Scientist: The target is ribosome hibernation promoting factor from Mailhella, possibly one domain of it: MQIEVVFRNLTPSDPLKNYALKRFQKIDRMVGDEEAKLLVTLSMESNRPKVDLLLTGQDVNFAASERNDDMYAAIDLCNDRIGQQLRKASERRSQINRDTMVNALGEADE

The starting minibinder is: SEEEYKEQMEQFDTMLTILEGALKEKKDDILVELIKILKDIVKNNPDAKELLEKLKEKYSQWEKENPGVSTFLSDQAKNIMKNAISVLEKELQ

The two are predicted to dock like this:
Amino acid sequence: MQIEVVFRNLTPSDPLKNYALKRFQKIDRMVGDEEAKLLVTLSMESNRPKVDLLLTGQDVNFAASERNDDMYAAIDLCNDRIGQQLRKASERRSQINRDTMVNALGEADE
Amino acid sequence: SEEEYKEQMEQFDTMLTILEGALKEKKDDILVELIKILKDIVKNNPDAKELLEKLKEKYSQWEKENPGVSTFLSDQAKNIMKNAISVLEKELQ
């Protein structure tokens, strides 16, 4: 998966870029599509951190947008959101293929 | 299922938020990717016509709230979105 980090309305920051790349490595493993793209947009909107994720691939298309007073927290929230979406999609595929799979994750979306 | 429908509507609202930011920042590459995702969501939803109508309504509302969006880049973004809507209507027949 190609991960692209873009900065808008703020000075590019290697610490932020490296943190985002590290946090989204798990998403890369969950997607398992080498041709998939994850676009991470780190921005300031009205002096408030905002993170947008856009995941596109052959069998996966998801988006997440989170705002927080802390950019690192916004990255974490986006990672949690997209990870939940990917787990739900994977479980639905596994449930179709096998009736014995337990899909009771409770409130997997939060 | 009803839960899947709620998730797709939430995804749709998130994508409109990203689209709004992309239009304000005049980022055509992001618009192309958003339209690709929107097509996939509408195509795979059993309530695809309802989702398409909500997409059109949100776009129209956005257009009214941003009357200064008539620059060349904004016109390009409008044309991309209009074309996506037209393609989706044709596919849903």

Colleague: Every structure and outcome here is a computed prediction, untested by experiment.

Scientist: Is mutating the binder's glutamate 7 to glutamine and isoleucine 37 to tyrosine expected to enhance or reduce affinity?

Colleague: Expected to reduce it. These positions lie in helices 1 and 2, respectively. Neither this candidate nor the start can be placed reliably on the target, so contacts offer no explanation.

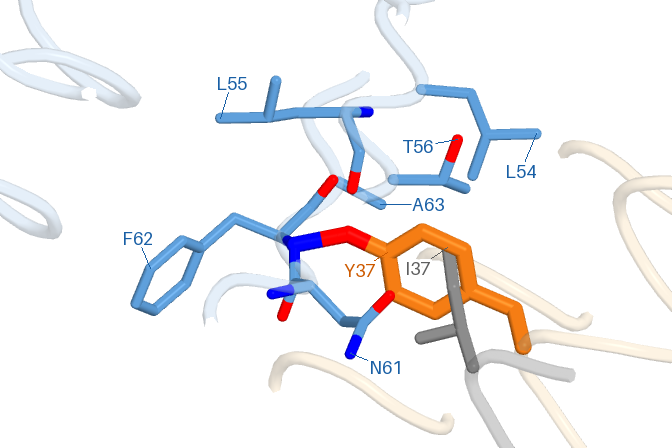
Isoleucine 37 to tyrosine near target Leu54 and Asn61, with the old side chain gray, the new orange and target residues blue. Each close-up shows one of several predicted models, with close polar atoms joined by dashes; some don't hold up in repeat predictions, and the text doesn't count them.

Scientist: Does the aspartate 40 to lysine candidate show enhanced affinity over the start?

Colleague: No, predicted affinity is comparable. Reversing this helix 2 charge leaves the placement uncertain, and the start remains the incumbent.

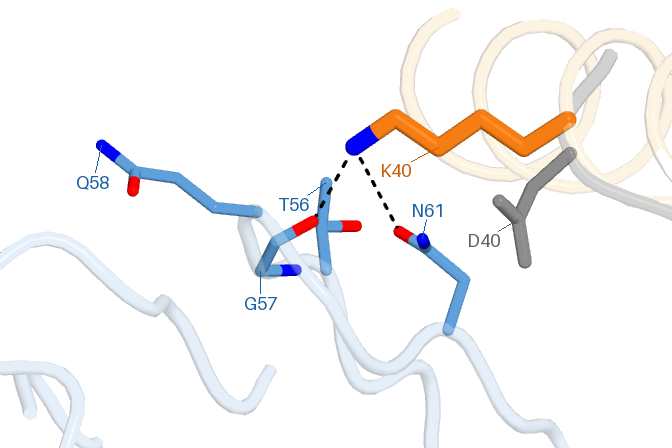
Aspartate 40 to lysine near target Gly57 and Asn61, with the old binder overlaid on the new pose.

Scientist: Could you check whether glutamate 7 to aspartate with isoleucine 37 to alanine gives the target a stronger partner?

Colleague: Yes, a stronger predicted partner, and the new incumbent. A credible pose emerges: Asp7 forms a salt bridge with target Lys88, and Ala37 rests against target Asn61. Shorter side chains may let the helices settle, though either mutation could be responsible.

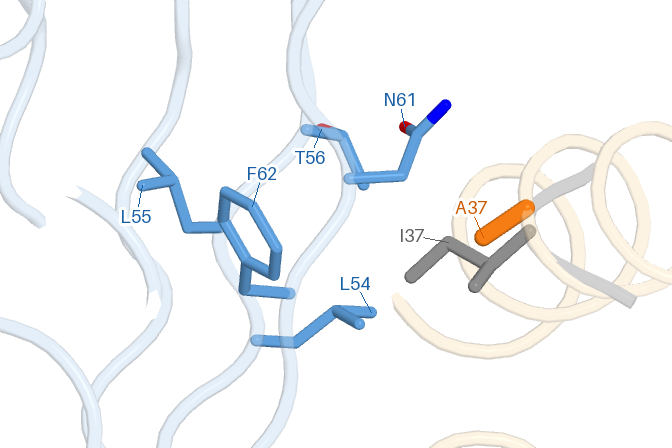
Isoleucine 37 to alanine near target Leu54 and Asn61.

Scientist: Assess whether lysine 27 to aspartate is likely to gain or lose affinity.

Colleague: Likely to gain, so it carries forward. In a binder loop, Lys27 grazes target Val6 and Arg8, while Asp27 grazes only Arg8. A negative charge plausibly suits that arginine better. Elsewhere, binder Glu33 gains a salt bridge with target Lys37 and takes over from binder Ile30 in packing against target Leu39.

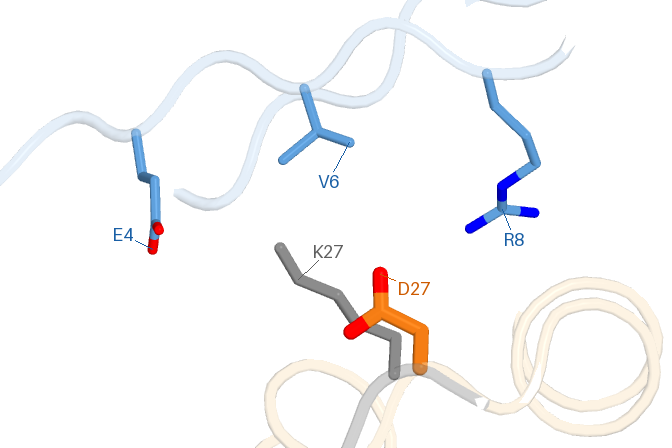
Lysine 27 to aspartate near target Val6 and Arg8.

Scientist: Rate aspartate 7 to glutamine, isoleucine 18 to valine and alanine 37 to serine together.

Colleague: Very harmful to predicted binding. In the incumbent, Asp7 pairs with target Lys88 and Arg92, Ile18 in helix 1 meets target Asp52, and Ala37 meets target Asn61. With all three altered, no dependable pose remains, and the blame cannot be divided.

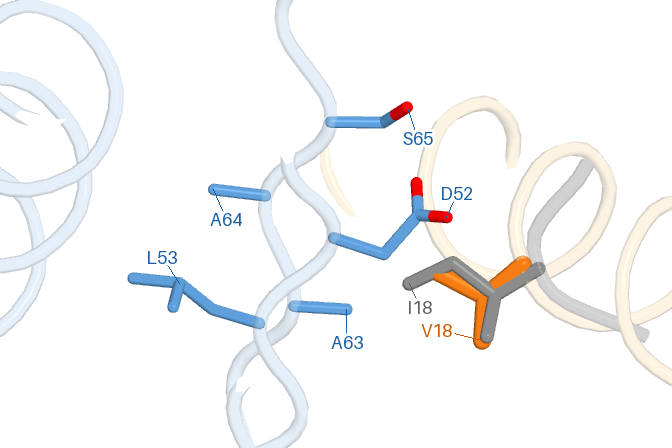
Isoleucine 18 to valine near target Asp52 and Ser65.

Scientist: Were the binder to carry aspartate 13 to asparagine and isoleucine 30 to arginine, how would it fare?

Colleague: Likely worse than the incumbent. Position 13, in helix 1, has no lasting target contact either way. In helix 2, Ile30 only skims the target, whereas Arg30 lies against its Leu39 and hydrogen-bonds to its Thr41 and Val40 backbone. Those gains don't explain the decline.

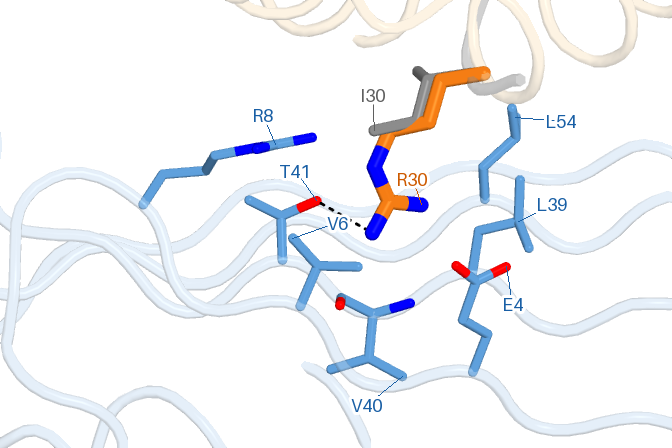
Isoleucine 30 to arginine near target Leu39, Val40 and Thr41.

Scientist: Is methionine 15 to phenylalanine with glutamate 33 to aspartate expected to enhance or reduce affinity?

Colleague: Expected to reduce it. In helix 1, Phe15 keeps methionine's contacts with target Phe62 and Ala63, adding Leu54 and Asn61. In helix 2, Asp33 retains the bridge to target Lys37 but loses glutamate's packing and its hydrogen bond to target Thr56. Either the ring's bulk or the acid's shorter reach could be costly.

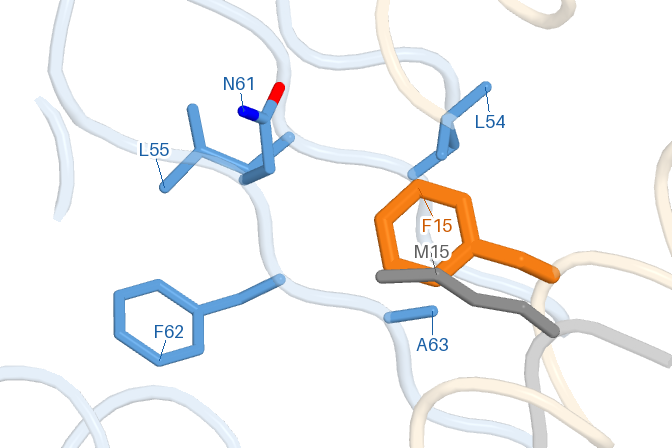
Methionine 15 to phenylalanine near target Leu54, Phe62 and Ala63.

Scientist: Does glutamine 11 to asparagine with aspartate 40 to lysine enhance affinity?

Colleague: No, it is predicted to be comparable, so the incumbent stays. In helix 1, Asn11 preserves glutamine's contact with target Phe62 and hydrogen bond to the Ala63 backbone, adding bonds to target Gln85 and the Asn61 backbone. Lys40 presses against target Asn61, which Asp40 only brushes, and bonds to the target's Gly57 backbone. The extra contacts bring no evident benefit.

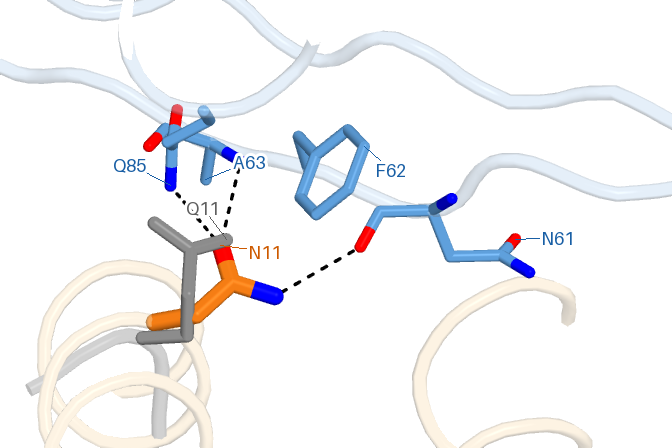
Glutamine 11 to asparagine near target Asn61, Ala63 and Gln85.

Scientist: Could you check whether aspartate 7 to isoleucine makes a stronger partner?

Colleague: No, a weaker one is predicted. The salt bridges to Lys88 and Arg92 on the target's helix vanish, leaving a glancing contact with its Gln85. This lone mutation suggests that the negative charge matters.

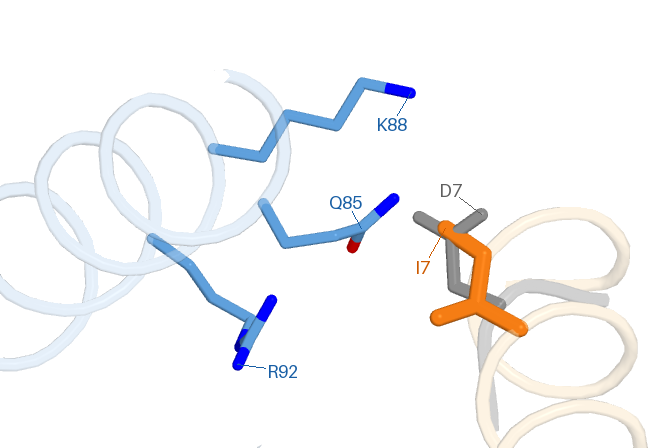
Aspartate 7 to isoleucine near target Gln85, Lys88 and Arg92.

Scientist: Assess glycine 21 to glutamate, glutamate 25 to aspartate and alanine 37 to phenylalanine together.

Colleague: Likely to lose a great deal of predicted affinity. In the incumbent's helix 1, Gly21 grazes target Arg8 and Glu25 leans on it. The candidate has no reliable placement. Phenylalanine might crowd target Asn61 where alanine fits, but its effect isn't isolated.

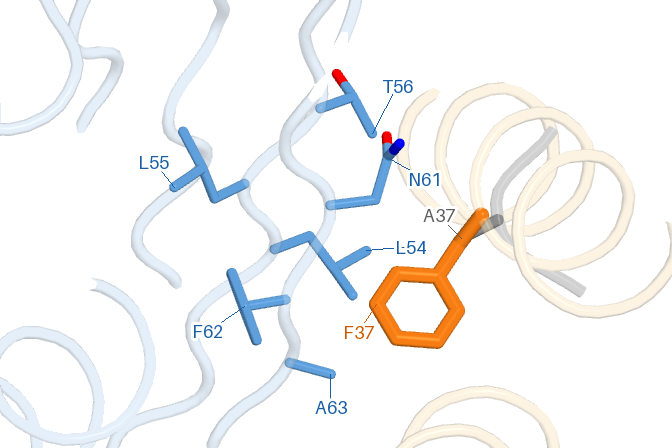
Alanine 37 to phenylalanine near target Leu54 and Asn61.

Scientist: How do you rate glutamine 11 to lysine?

Colleague: Very harmful to modelled binding. Lys11 still meets target Phe62, but its hydrogen bond moves from the target's Ala63 backbone to that of Asn61. Binder Glu33 loses its salt bridge, although Met15 and Ile30 gain packing. Since asparagine is tolerated, this site seems to prefer a neutral amide bonding to Ala63.

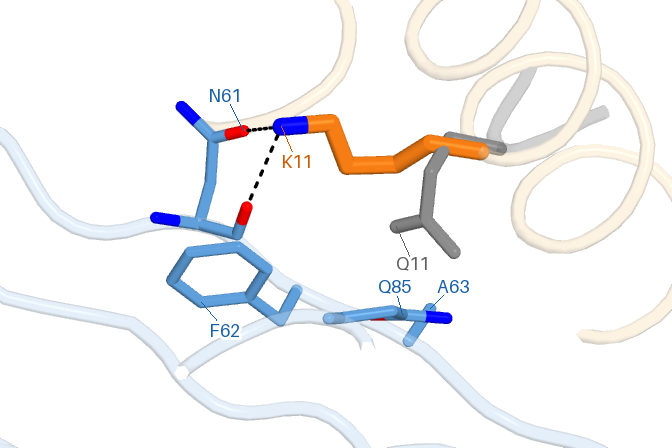
Glutamine 11 to lysine near target Asn61, Phe62 and Ala63.

Scientist: How would the binder fare with threonine 17 to glutamine and leucine 34 to methionine?

Colleague: Likely far worse than the incumbent. Position 17, in helix 1, still skims target Lys50 and Ser65, and position 34, in helix 2, still sits against target Leu54. The contacts leave this large drop unexplained.

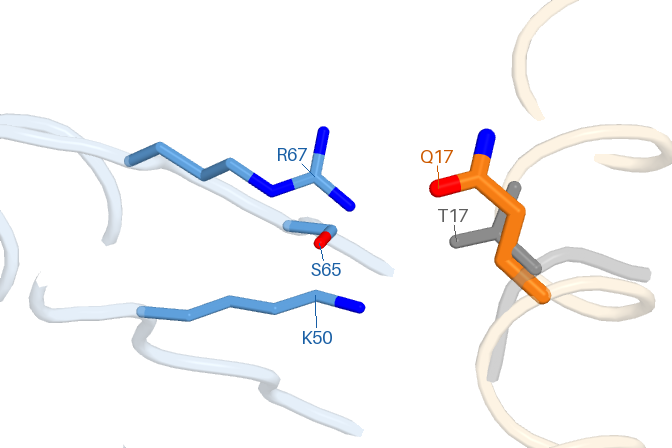
Threonine 17 to glutamine near target Lys50 and Ser65.

Scientist: Is aspartate 7 to serine with aspartate 40 to alanine expected to enhance or reduce affinity?

Colleague: Expected to reduce it sharply. Ser7 holds no stable contact, while position 40 still only brushes target Asn61. Losing the bridges to target Lys88 and Arg92 probably contributes, as with isoleucine, though Ala40 may share the blame.

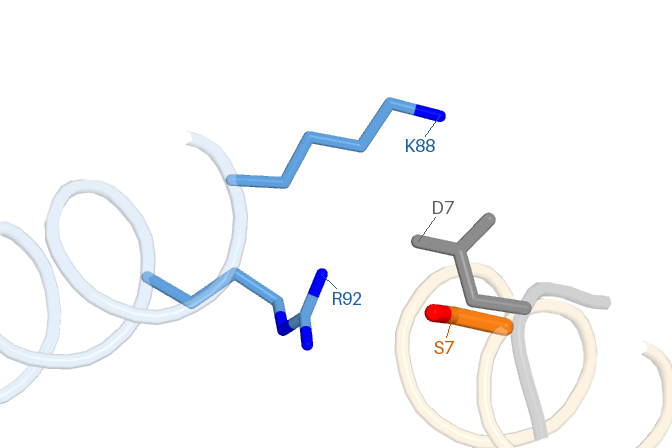
Aspartate 7 to serine near target Lys88 and Arg92.

Scientist: Does combining aspartate 29 to glutamine, glutamate 33 to methionine and alanine 37 to valine enhance affinity?

Colleague: No, predicted affinity is greatly diminished. In helix 2, Gln29 replaces a like-charge encounter with target Glu4 by a hydrogen bond. Met33 packs more widely but gives up the bridge to target Lys37 and the bond to Thr56. Val37 still meets target Asn61, yet binder Met15 loses target Phe62 and Ala63. Lost charge pairing or disturbed packing may outweigh the gains.

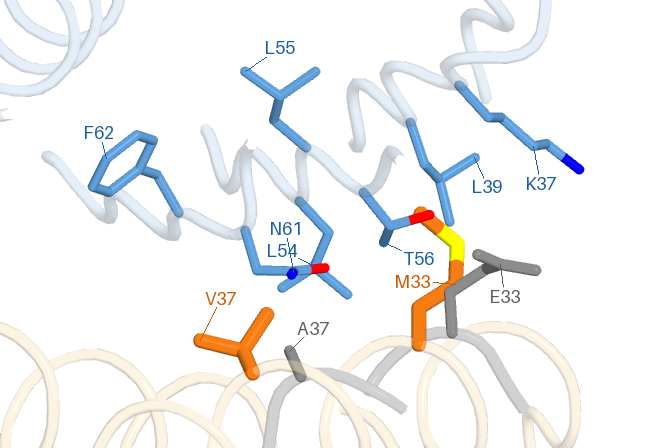
Glutamate 33 to methionine and alanine 37 to valine near target Lys37, Thr56 and Asn61.

Scientist: Could you check whether alanine 22 to tryptophan with alanine 37 to histidine makes a stronger partner?

Colleague: No, a far weaker one is predicted. In helix 1, Ala22 hardly reaches target Arg8, whereas Trp22 lies against it and hydrogen-bonds to target Thr41. However, His37 loses hold of target Asn61 and the binder sits differently, perhaps displaced by the added bulk.

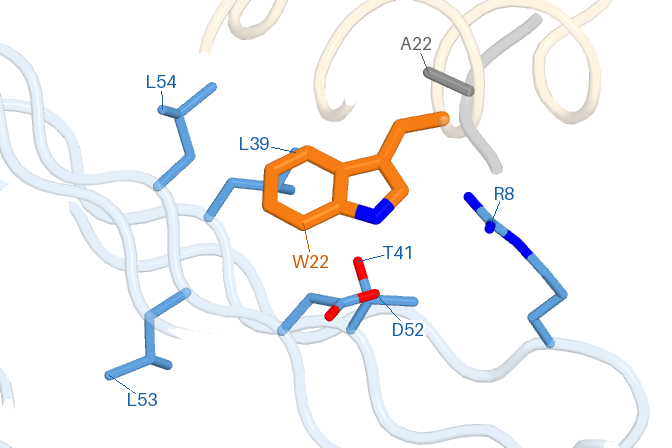
Alanine 22 to tryptophan near target Arg8 and Thr41.

Scientist: Assess glycine 21 to serine, aspartate 40 to lysine and glutamate 50 to lysine together.

Colleague: A gain in affinity is predicted, and all three carry forward. Ser21 hydrogen-bonds to target Lys50, where glycine only grazed target Arg8, and Lys40 closes against target Asn61. The binder's own position 50, in helix 3, makes no lasting contact either way. Binder Met15 also reaches target Asn61, binder Ala37 trades packing there for a backbone hydrogen bond, and binder Glu25 bonds to target Asn9, though the bridge to target Lys37 goes. Earlier Lys40 candidates are neutral, hinting at the other mutations, but none is isolated.

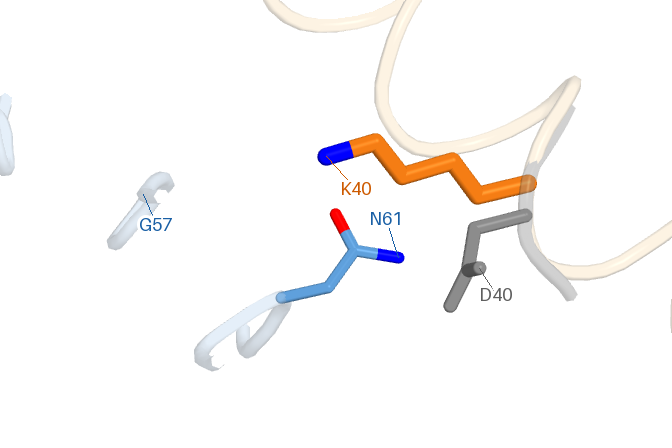
Aspartate 40 to lysine near target Gly57 and Asn61.

Scientist: Rate leucine 55 to alanine.

Colleague: Harmful to predicted binding. Neither residue at this helix 3 position steadily touches the target, so contacts don't explain it. Leucine may support the binder's own fold.

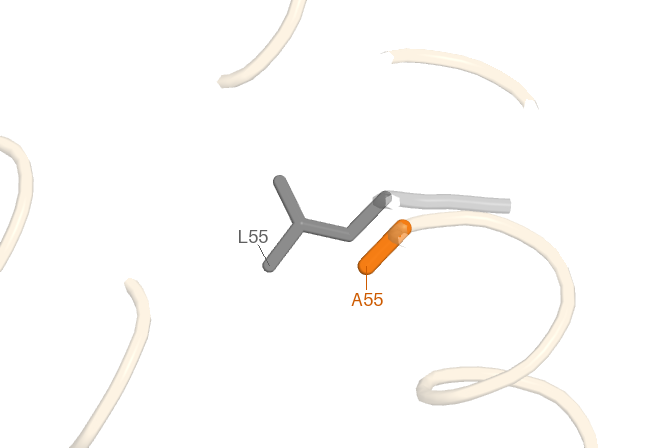
Leucine 55 to alanine, with no target residue close enough to draw.

Scientist: How would the binder fare with glutamate 33 to aspartate alone?

Colleague: Likely on par with the incumbent, which stays. Asp33 swaps packing against target Leu39 for a bridge to target Lys37, while binder Ile30 picks up Leu39. That casts suspicion on Phe15 in the earlier pairing, although the background differs.

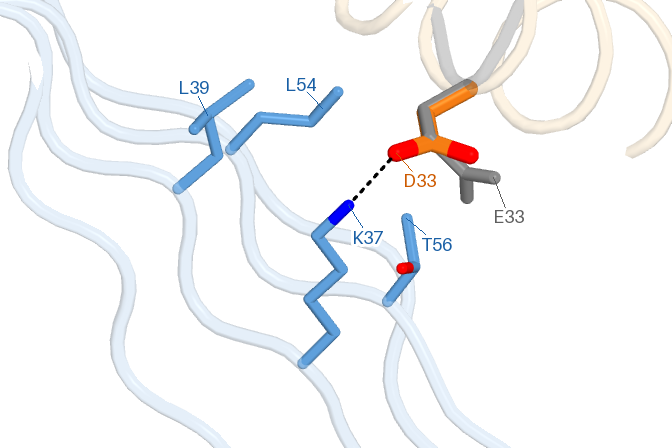
Glutamate 33 to aspartate near target Lys37 and Leu39.

Scientist: Is isoleucine 30 to arginine with leucine 38 to methionine expected to enhance or reduce affinity?

Colleague: Expected to enhance it, and both are kept. Arg30 settles against target Leu39 and Thr41, which isoleucine only skims, hydrogen-bonds to Thr41 and pairs with target Asp52. Position 38, in helix 2, has no stable contact either way. Binder Lys24 and Glu25 gain bridges to target Glu45 and Lys50, respectively, and binder Ile18 reaches target Ser65, while the bond to target Asn9 and Met15's contact with target Phe62 disappear. The earlier Arg30 candidate lacks the Asp52 bridge, which may explain the contrast, but the accompanying mutations differ too.

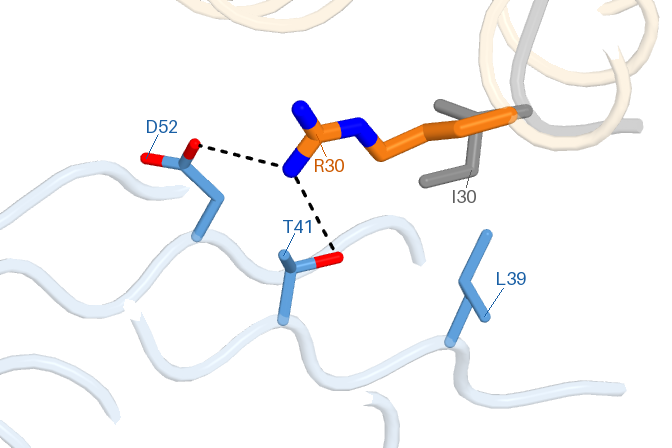
Isoleucine 30 to arginine near target Leu39, Thr41 and Asp52.

Scientist: Which design is best overall?

Colleague: That candidate, with a confidently modelled interface and far better predicted binding than the start: SEEEYKDQMEQFDTMLTILESALKEKDDDRLVELIKAMKKIVKNNPDAKKLLEKLKEKYSQWEKENPGVSTFLSDQAKNIMKNAISVLEKELQ

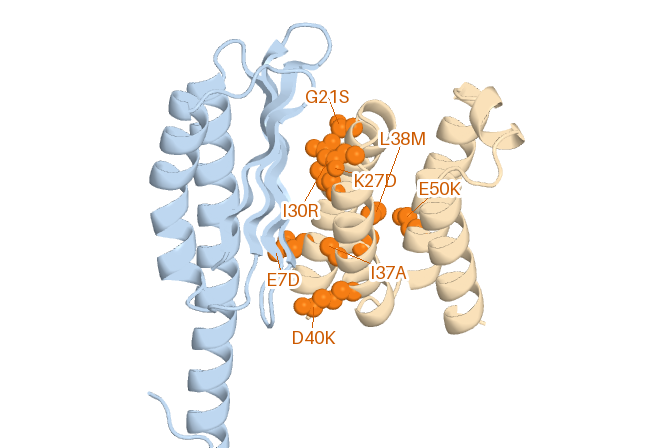
The final complex, with the target pale blue, the binder pale orange and side chains that differ from the start as orange spheres.

Scientist: What does this target want from a binder?

Colleague: The predictions favor acids facing its basic residues: Asp7, supported by Glu3, at the target's Lys88 and Arg92 patch, and Asp27 beside target Arg8. Along the target's strands, they favor a neutral amide at binder position 11 bonding to the Ala63 backbone, with hydrophobic packing from binder Met15, Ile18 and Leu34. The best design also has a small alanine at 37 and polar links from Ser21, Lys24, Glu25, Arg30 and Lys40, whose individual benefits are unproven.

They argue against removing the charge at binder position 7, putting lysine at 11 or trimming Leu55. Every candidate replacing Ala37 also fares far worse, though always alongside other mutations. Extra contacts alone are a poor guide to predicted affinity.